Biochemist: A tryptophan sits on a strand of this site, near a stretch of leucines and valines. The target is small ribosomal subunit protein bS6 from Erythrobacteraceae: MALYEHVFLARQDLSQAQVDALAAAATEIVEANAGKVTKTETWGLKSLAYKIDRNRKAHFVMLNIEGPGSLVAELERQNRINEDIIRWLTIAVDEEEEGPSVMMRKNDRDRKRRSDREERN

The starting design is a 66-residue minibinder: ESIDEIIEKMIKELKELIDTEGDPENKRMAYFLYRAAIEYLKGKIPKDFDVDNLIFLFKIFISILR

Backbone model:
Amino acid sequence: MALYEHVFLARQDLSQAQVDALAAAATEIVEANAGKVTKTETWGLKSLAYKIDRNRKAHFVMLNIEGPGSLVAELERQNRINEDIIRWLTIAVDEEEEGPSVMMRKNDRDRKRRSDREERN
Amino acid sequence: ESIDEIIEKMIKELKELIDTEGDPENKRMAYFLYRAAIEYLKGKIPKDFDVDNLIFLFKIFISILR
Repeated sequence: MALYEHVFLARQDLSQAQVDALAAAATEIVEANAGKVTKTETWGLKSLAYKIDRNRKAHFVMLNIEGPGSLVAELERQNRINEDIIRWLTIAVDEEEEGPSVMMRKNDRDRKRRSDREERN
Repeated sequence: ESIDEIIEKMIKELKELIDTEGDPENKRMAYFLYRAAIEYLKGKIPKDFDVDNLIFLFKIFISILR
């Protein structure tokens, strides 16, 4: 079992309900493949720097996933054939939920290089 | 210019963005791409398609920031 972050981009002309359905379908795929979605974030419709398949915007969705590596292969296979999903990327992560300390820290408190999250000397 | 060299350049830019970017969503995306690029160089990228997506998303992300 391993932890993953999966980001996918959906066509700009989808409704929020359709984007939510894509996230739910991805969750069903994960669960059917012995996995679990531990967090879902819908980042909303964002402008793209250039067109992707005639889209100037895309809905960004991020899933935190726990499961076997074969789950990722199936999820990406389904994304490849889904005409509503235009791009995706999955990475393995070391720990769920805590995220990188850089992202979890408040910017106004970030005055020192790392103190506890990197390898100790 | 090889793909590995492109990824190495991406890592340098992403590391700086992680350290300097103030917007939490931008930091999260920068960190996501940074870890993906590191995993590619470690040889852990699962297939050719993923590296093309990695480079593509990086280019979009940088363009959004600028």

Structural biologist: Every structure and outcome here is computed, not measured. Binder helices 2 and 3 face the target. Each step edits the working design, the best binder so far.

Biochemist: Step one puts serine in place of Leu33, which grazes target Leu89, and valine in place of Ile60, which rests against target Leu48 and Ile52. What's the verdict?

Structural biologist: Unfavorable: weaker predicted binding, with no reliable pose. Serine may undermine the binder's core, but the edits can't be separated.

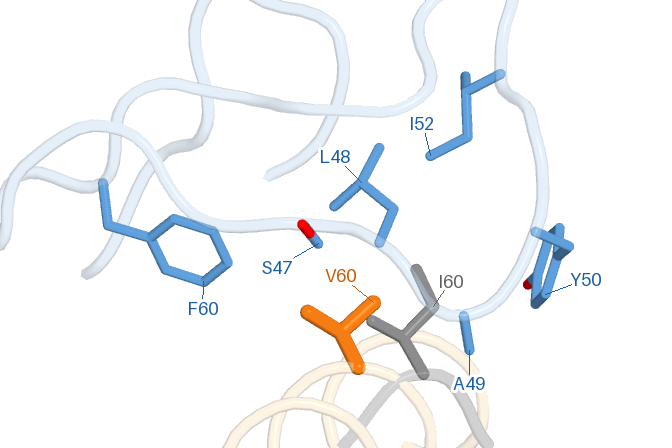
Valine (orange) in place of Ile60 (gray), with target Leu48, Ala49 and Ile52 (blue). In every panel, a dashed line is a polar contact in that particular model; the text counts only contacts that most of the models share.

Biochemist: On helix 2, Arg28 and Arg35 form salt bridges with target Glu41 and Asp94. What would you expect from proline in place of Arg28 and methionine in place of Arg35?

Structural biologist: Probably weaker binding; no dependable pose is predicted. Both charges go, and proline may distort the helix.

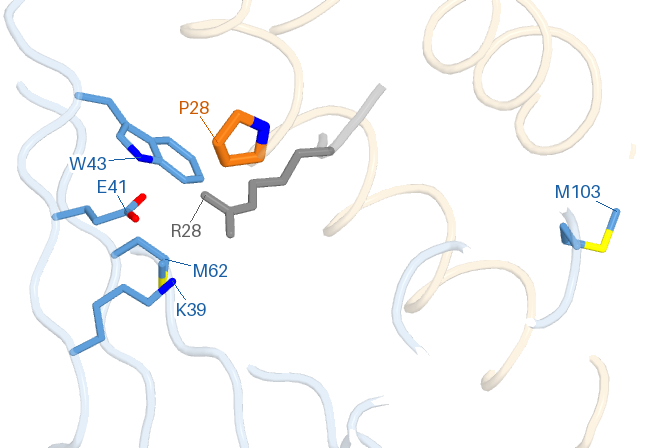
Proline in place of Arg28, with target Glu41 and Met62.

Biochemist: Is lysine in place of Arg35, beside target Val93 and Asp94, likely to be harmful alongside threonine in place of Ile60, beside target Leu48 and Ile52?

Structural biologist: No, a large benefit is predicted, and both edits stay. In a shifted pose, Lys35 pairs with target Glu5, while Thr60 keeps target Leu48 and hydrogen-bonds to target Ala49's backbone. Either polar link could help.

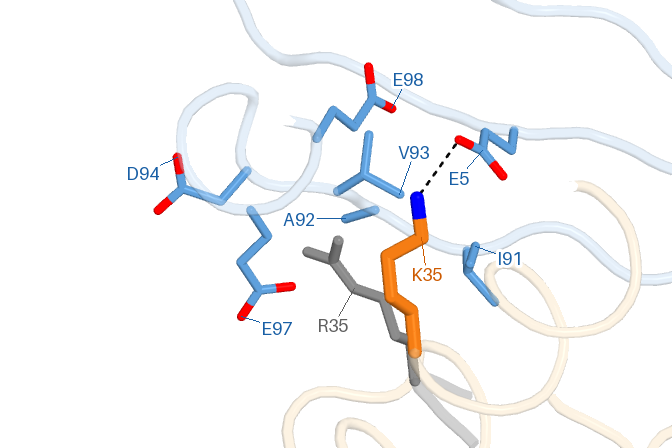
Lysine in place of Arg35, with target Glu5, Val93 and Asp94.

Biochemist: Binder Ala36 brushes target Leu89 and Ile91, and loop residue Phe49 leans on that leucine. Does threonine in place of Ala36, with methionine in place of Phe49, tighten the hold?

Structural biologist: Seemingly not; the modelled grip loosens. Thr36 reaches target Leu89, but Met49 lets go, perhaps the greater cost.

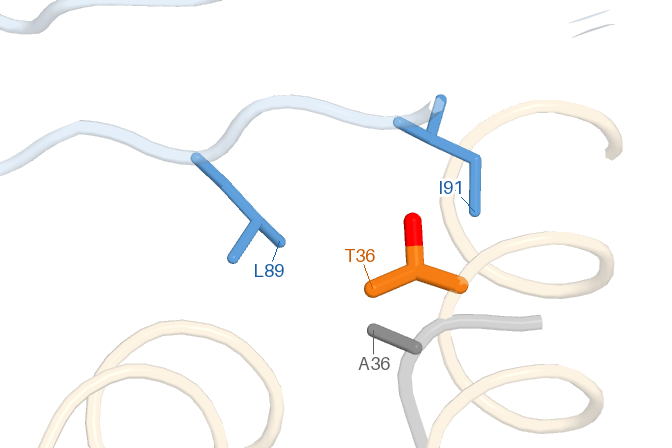
Threonine in place of Ala36, with target Leu89 and Ile91.

Biochemist: Binder Phe32 spans target Glu5, Val7, Met62, Leu89 and Ile91; binder Leu54 also meets that leucine. Is binding enhanced by leucine in place of Phe32 and alanine in place of Leu54?

Structural biologist: No, greatly diminished in the prediction. Leu32 misses target Val7 and Met62, Ala54 hardly reaches, and salt bridges to target Lys46 and Glu5 vanish. Smaller side chains probably leave the hydrophobic patch underfilled.

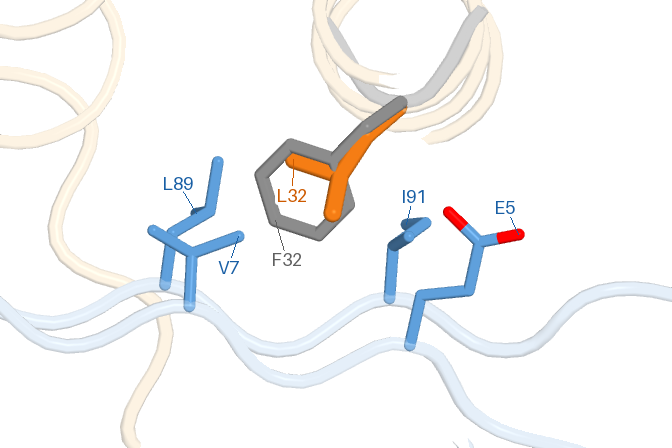
Leucine in place of Phe32, with target Val7 and Leu89, the old binder overlaid on the new pose.

Biochemist: What's the verdict on leucine in place of Phe49, which touches target Leu89, plus valine in place of Thr60, which bonds to target Ala49?

Structural biologist: Unfavorable: weaker computed binding. Leu49 has no lasting contact, and Val60 meets target Leu48 and Phe60 without the hydrogen bond. Either loss might matter.

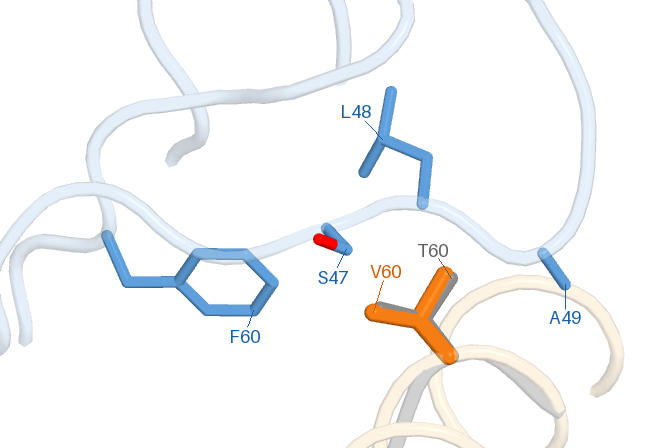
Valine in place of Thr60, with target Leu48, Ala49 and Phe60, the old binder overlaid on the new pose.

Biochemist: Binder Met29 lies against target Trp43 and Phe60; binder Asn53 bonds to target Arg87 and Trp88. What should alanine in place of Met29 and serine in place of Asn53 do?

Structural biologist: I'd expect weaker binding. The pose moves, Ala29 loses target Phe60, and Ser53 loses target Trp88's backbone. Both may be too short.

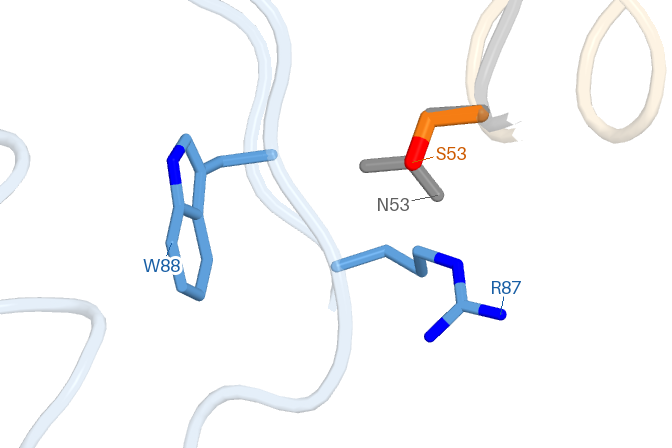
Serine in place of Asn53, with target Arg87 and Trp88, the old binder overlaid on the new pose.

Biochemist: Is leucine in place of Phe32, over the target's hydrophobic strands, likely to be harmful alone?

Structural biologist: Yes, harm is predicted. Leu32 misses target Val7, the binder shifts, and salt bridges to target Lys46 and Glu5 break. The ring seems to help seat the whole interface.

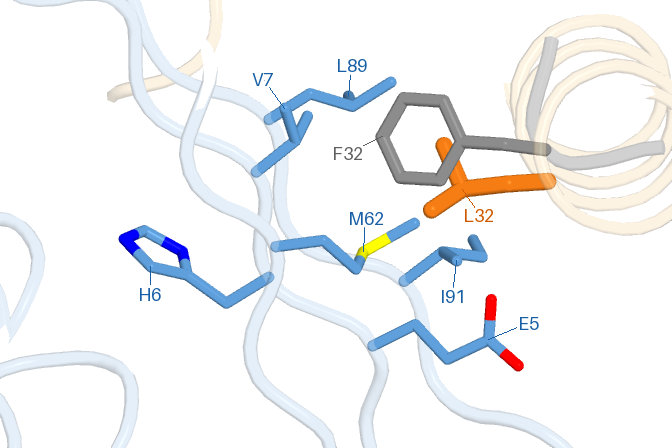
Leucine in place of Phe32, with target Val7, Met62 and Leu89.

Biochemist: Binder Arg28 pairs with target Glu41 and touches target Trp43, Met62 and Asn64. Does glutamate in place of Arg28, with tyrosine in place of Phe32 on that hydrophobic patch, hold more tightly?

Structural biologist: Seemingly not; the predicted grip loosens. In a shifted pose, Tyr32 bonds to target Leu89's backbone, but Glu28 sits near target Glu41, probably repelling it.

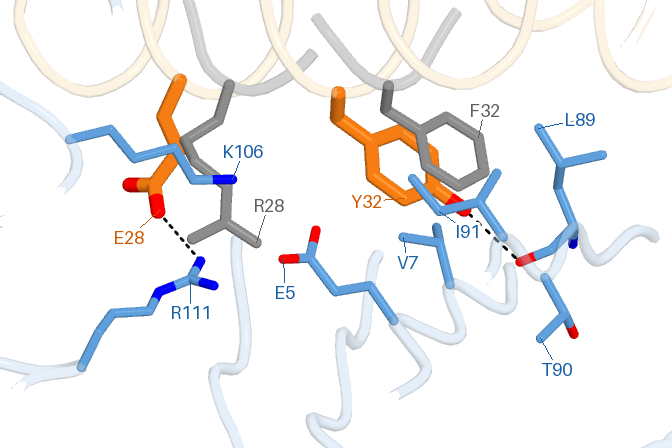
Tyrosine in place of Phe32 and glutamate in place of Arg28, with target Glu5, Val7 and Leu89.

Biochemist: Is binding enhanced by methionine in place of Arg28, target Glu41's partner, and glutamate in place of Leu57, which covers target Leu9 and Leu89 from helix 3?

Structural biologist: No, predicted binding falls sharply, with no trustworthy pose. Losing a salt bridge and pushing charge among leucines could both hurt.

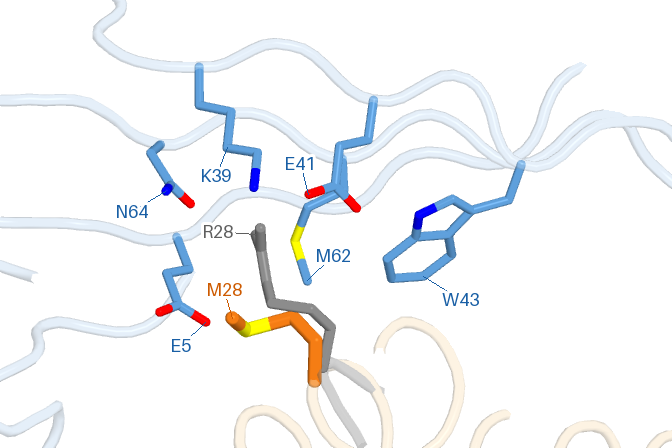
Methionine in place of Arg28, with target Glu41 and Trp43, overlaid on the earlier pose.

Biochemist: And the verdict on histidine in place of the salt-bridging Arg28, with tyrosine in place of Ala36, which skims target Leu89 and Ile91?

Structural biologist: Very unfavorable: much weaker predicted binding and no settled pose. Histidine is short and mostly neutral, and tyrosine may not fit.

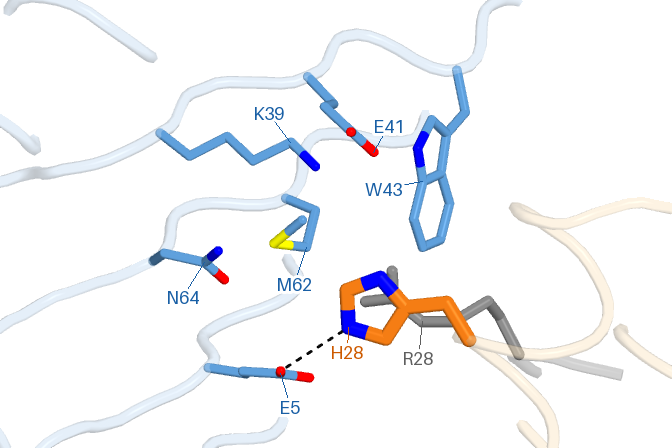
Histidine in place of Arg28, with target Glu41 and Trp43.

Biochemist: Binder Pro46, in a loop, has no persistent target contact. What would you expect from leucine in place of Pro46?

Structural biologist: Probably stronger binding, by the prediction, so it joins the working design. Leu46 settles against target Tyr4, Thr90 and Ile91, apparently extending the buried surface.

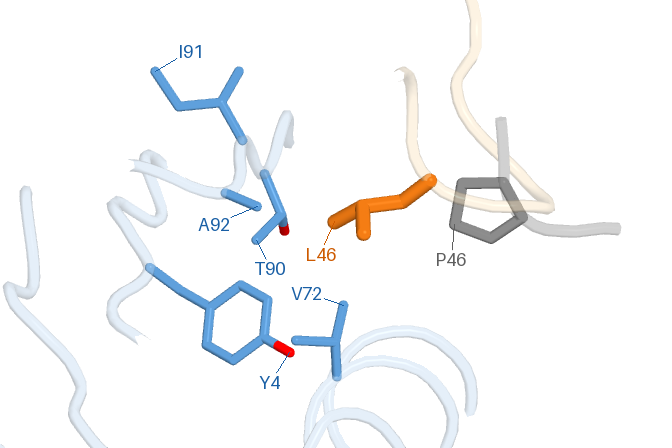
Leucine in place of Pro46, with target Tyr4, Thr90 and Ile91.

Biochemist: Is valine in place of Asp50, a loop residue just brushing target Leu89, likely to be harmful?

Structural biologist: No, it's predicted to be neutral, and isn't kept. Val50 still hardly reaches. The pose moves and binder Leu46 loses its contacts, so the unchanged outcome is hard to explain.

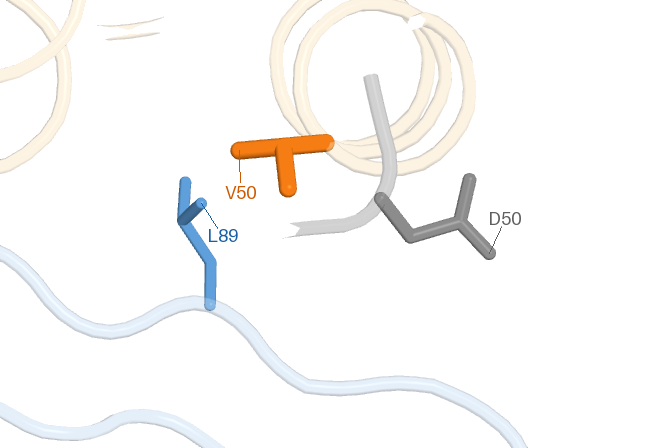
Valine in place of Asp50, with target Leu89.

Biochemist: On helix 3, Leu54 meets target Leu89, and Phe56 meets target Leu48, Tyr50 and Ile52. Does threonine in place of Leu54, with tryptophan in place of Phe56, grip more tightly?

Structural biologist: Seemingly not; the modelled grip loosens greatly, leaving the pose uncertain. Threonine may weaken the helix or its packing, and tryptophan may crowd the target's loop.

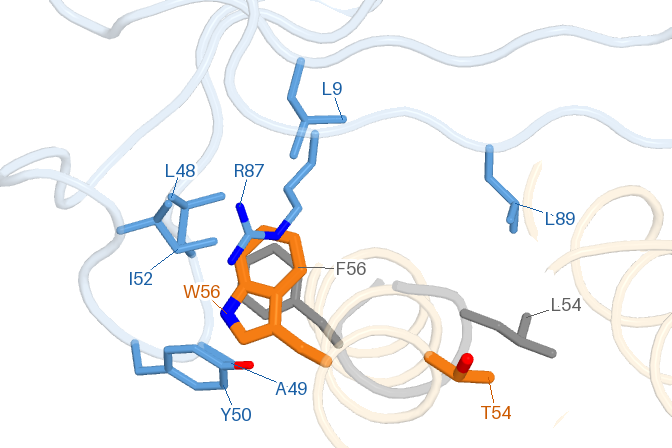
Tryptophan in place of Phe56 and threonine in place of Leu54, with target Ile52 and Leu89, overlaid on the earlier pose.

Biochemist: Is binding enhanced by tryptophan in place of Phe49, on target Leu89, and leucine in place of Thr60, on target Leu48 and Ala49?

Structural biologist: No, much diminished, as computed. The binder shifts, Trp49 only grazes target Glu76, Leu60 lacks the backbone bond, and binder Leu46 disengages. Extra bulk plausibly unseats it.

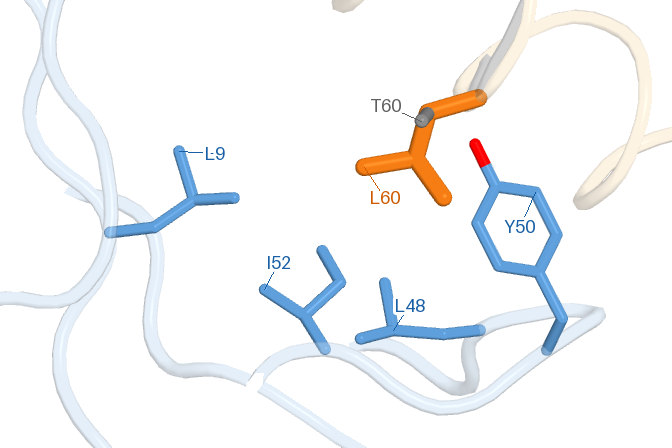
Leucine in place of Thr60, with target Leu48 and Ile52, the old binder overlaid on the new pose.

Biochemist: On helix 2, Glu25 touches target Trp43 and pairs with target Lys46, while Glu39 grazes target Ala92. What's the verdict on threonine in place of Glu25 and asparagine in place of Glu39?

Structural biologist: Favorable: stronger predicted binding, and both carry forward. Thr25 keeps target Trp43 without the salt bridge; Asn39 bonds to target Ala92's backbone. That bond, or less negative charge near an acidic stretch, may outweigh the loss.

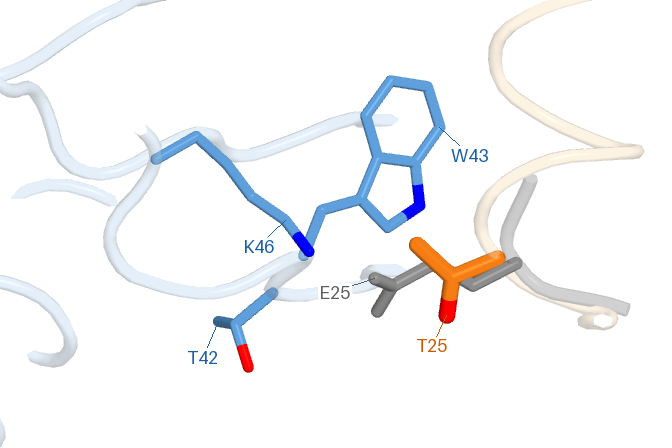
Threonine in place of Glu25, with target Trp43 and Lys46.

Biochemist: Binder Met29 touches target Trp43 and Phe60; binder Tyr31 bonds to the backbone of target Glu98 and Gly99. Is tryptophan in place of Met29, with histidine in place of Tyr31, likely to hurt?

Structural biologist: Yes, weaker binding is expected. Trp29 keeps both aromatic partners in a shifted pose, but His31 loses hold, possibly for lack of reach.

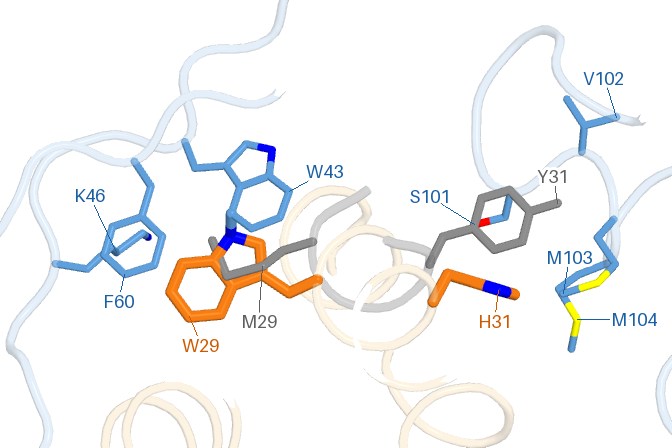
Tryptophan in place of Met29 and histidine in place of Tyr31, with target Trp43 and Phe60.

Biochemist: Does the hold tighten with arginine in place of Phe32, over target Val7, Leu89 and Ile91, and methionine in place of Asn53, bonded to target Trp88?

Structural biologist: Seemingly not; the predicted grip is far looser, with no convincing pose. The edits probably put charge on a greasy surface and remove a hydrogen bond.

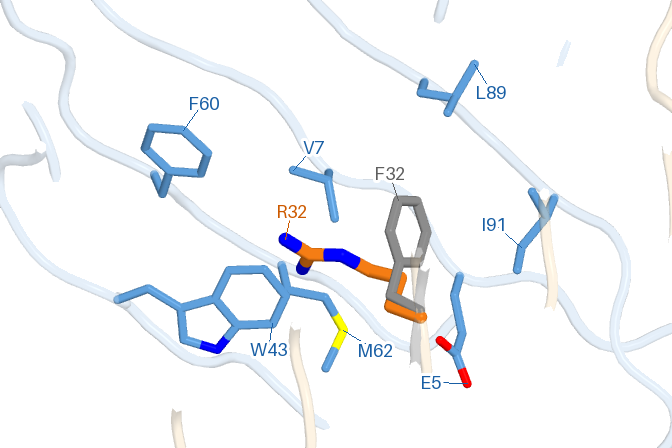
Arginine in place of Phe32, with target Val7, Leu89 and Ile91, overlaid on the earlier pose.

Biochemist: Binder Thr60 holds target Leu48 and Ala49, while binder Ser63 has no stable partner. Is binding enhanced by valine in place of Thr60 and lysine in place of Ser63?

Structural biologist: Yes, enhanced in the prediction, and both stay. The pose adjusts: Val60 contacts target Leu48 and Tyr50 and bonds backbone to backbone with target Ala49. Lys63 lies along target Tyr50 and hydrogen-bonds to it, while binder Thr25 and Asn26 gain bonds to target Lys46. Valine here featured in two earlier setbacks, so its value probably depends on the accompanying edits.

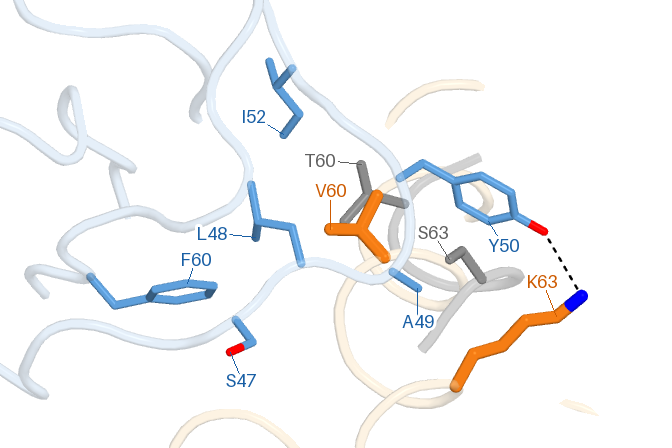
Valine in place of Thr60 and lysine in place of Ser63, with target Leu48, Ala49 and Tyr50.

Biochemist: Which design comes out best overall?

Structural biologist: That one, with a confidently modelled interface and far better predicted binding than the start. It carries Thr25, Lys35, Asn39, Leu46, Val60 and Lys63: ESIDEIIEKMIKELKELIDTEGDPTNKRMAYFLYKAAINYLKGKILKDFDVDNLIFLFKVFIKILR

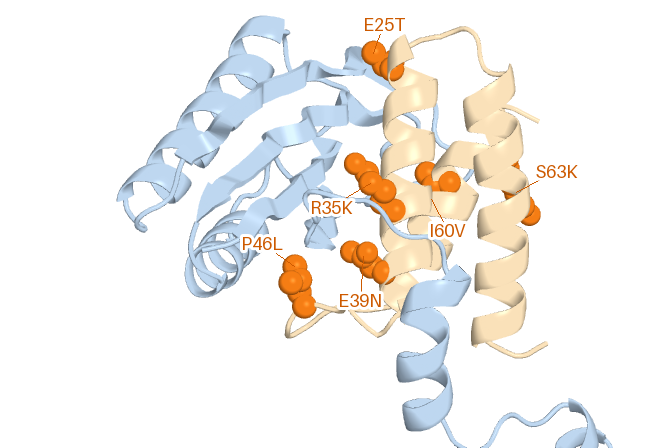
The final complex, target pale blue and binder pale orange, with side chains changed from the start as orange spheres.

Biochemist: So what does this target want from a binder?

Structural biologist: The predictions favor hydrophobic cover for its strands around Leu89, supplied by binder Phe32, Phe49, Leu54 and Leu57. Binder Met29 covers target Trp43 and Phe60, and binder Leu46 extends the patch to target Tyr4. Of these preferences, only Phe32 and Leu46 rest on single edits.

Around that center, they favor binder Arg28 and Lys35 opposite target Glu41 and Glu5, and asparagines at binder positions 39 and 53 to bond with target backbone. Binder Thr25 suits target Trp43 and Lys46. Against the target's loop, they favor a small branched residue at binder position 60: threonine, or valine together with Lys63.

They argue against charge at binder positions 32 and 57, shrinking the central hydrophobic residues, giving up Arg28 or Tyr31, and larger rings at 36, 49 or 56, though most of those warnings come from paired edits.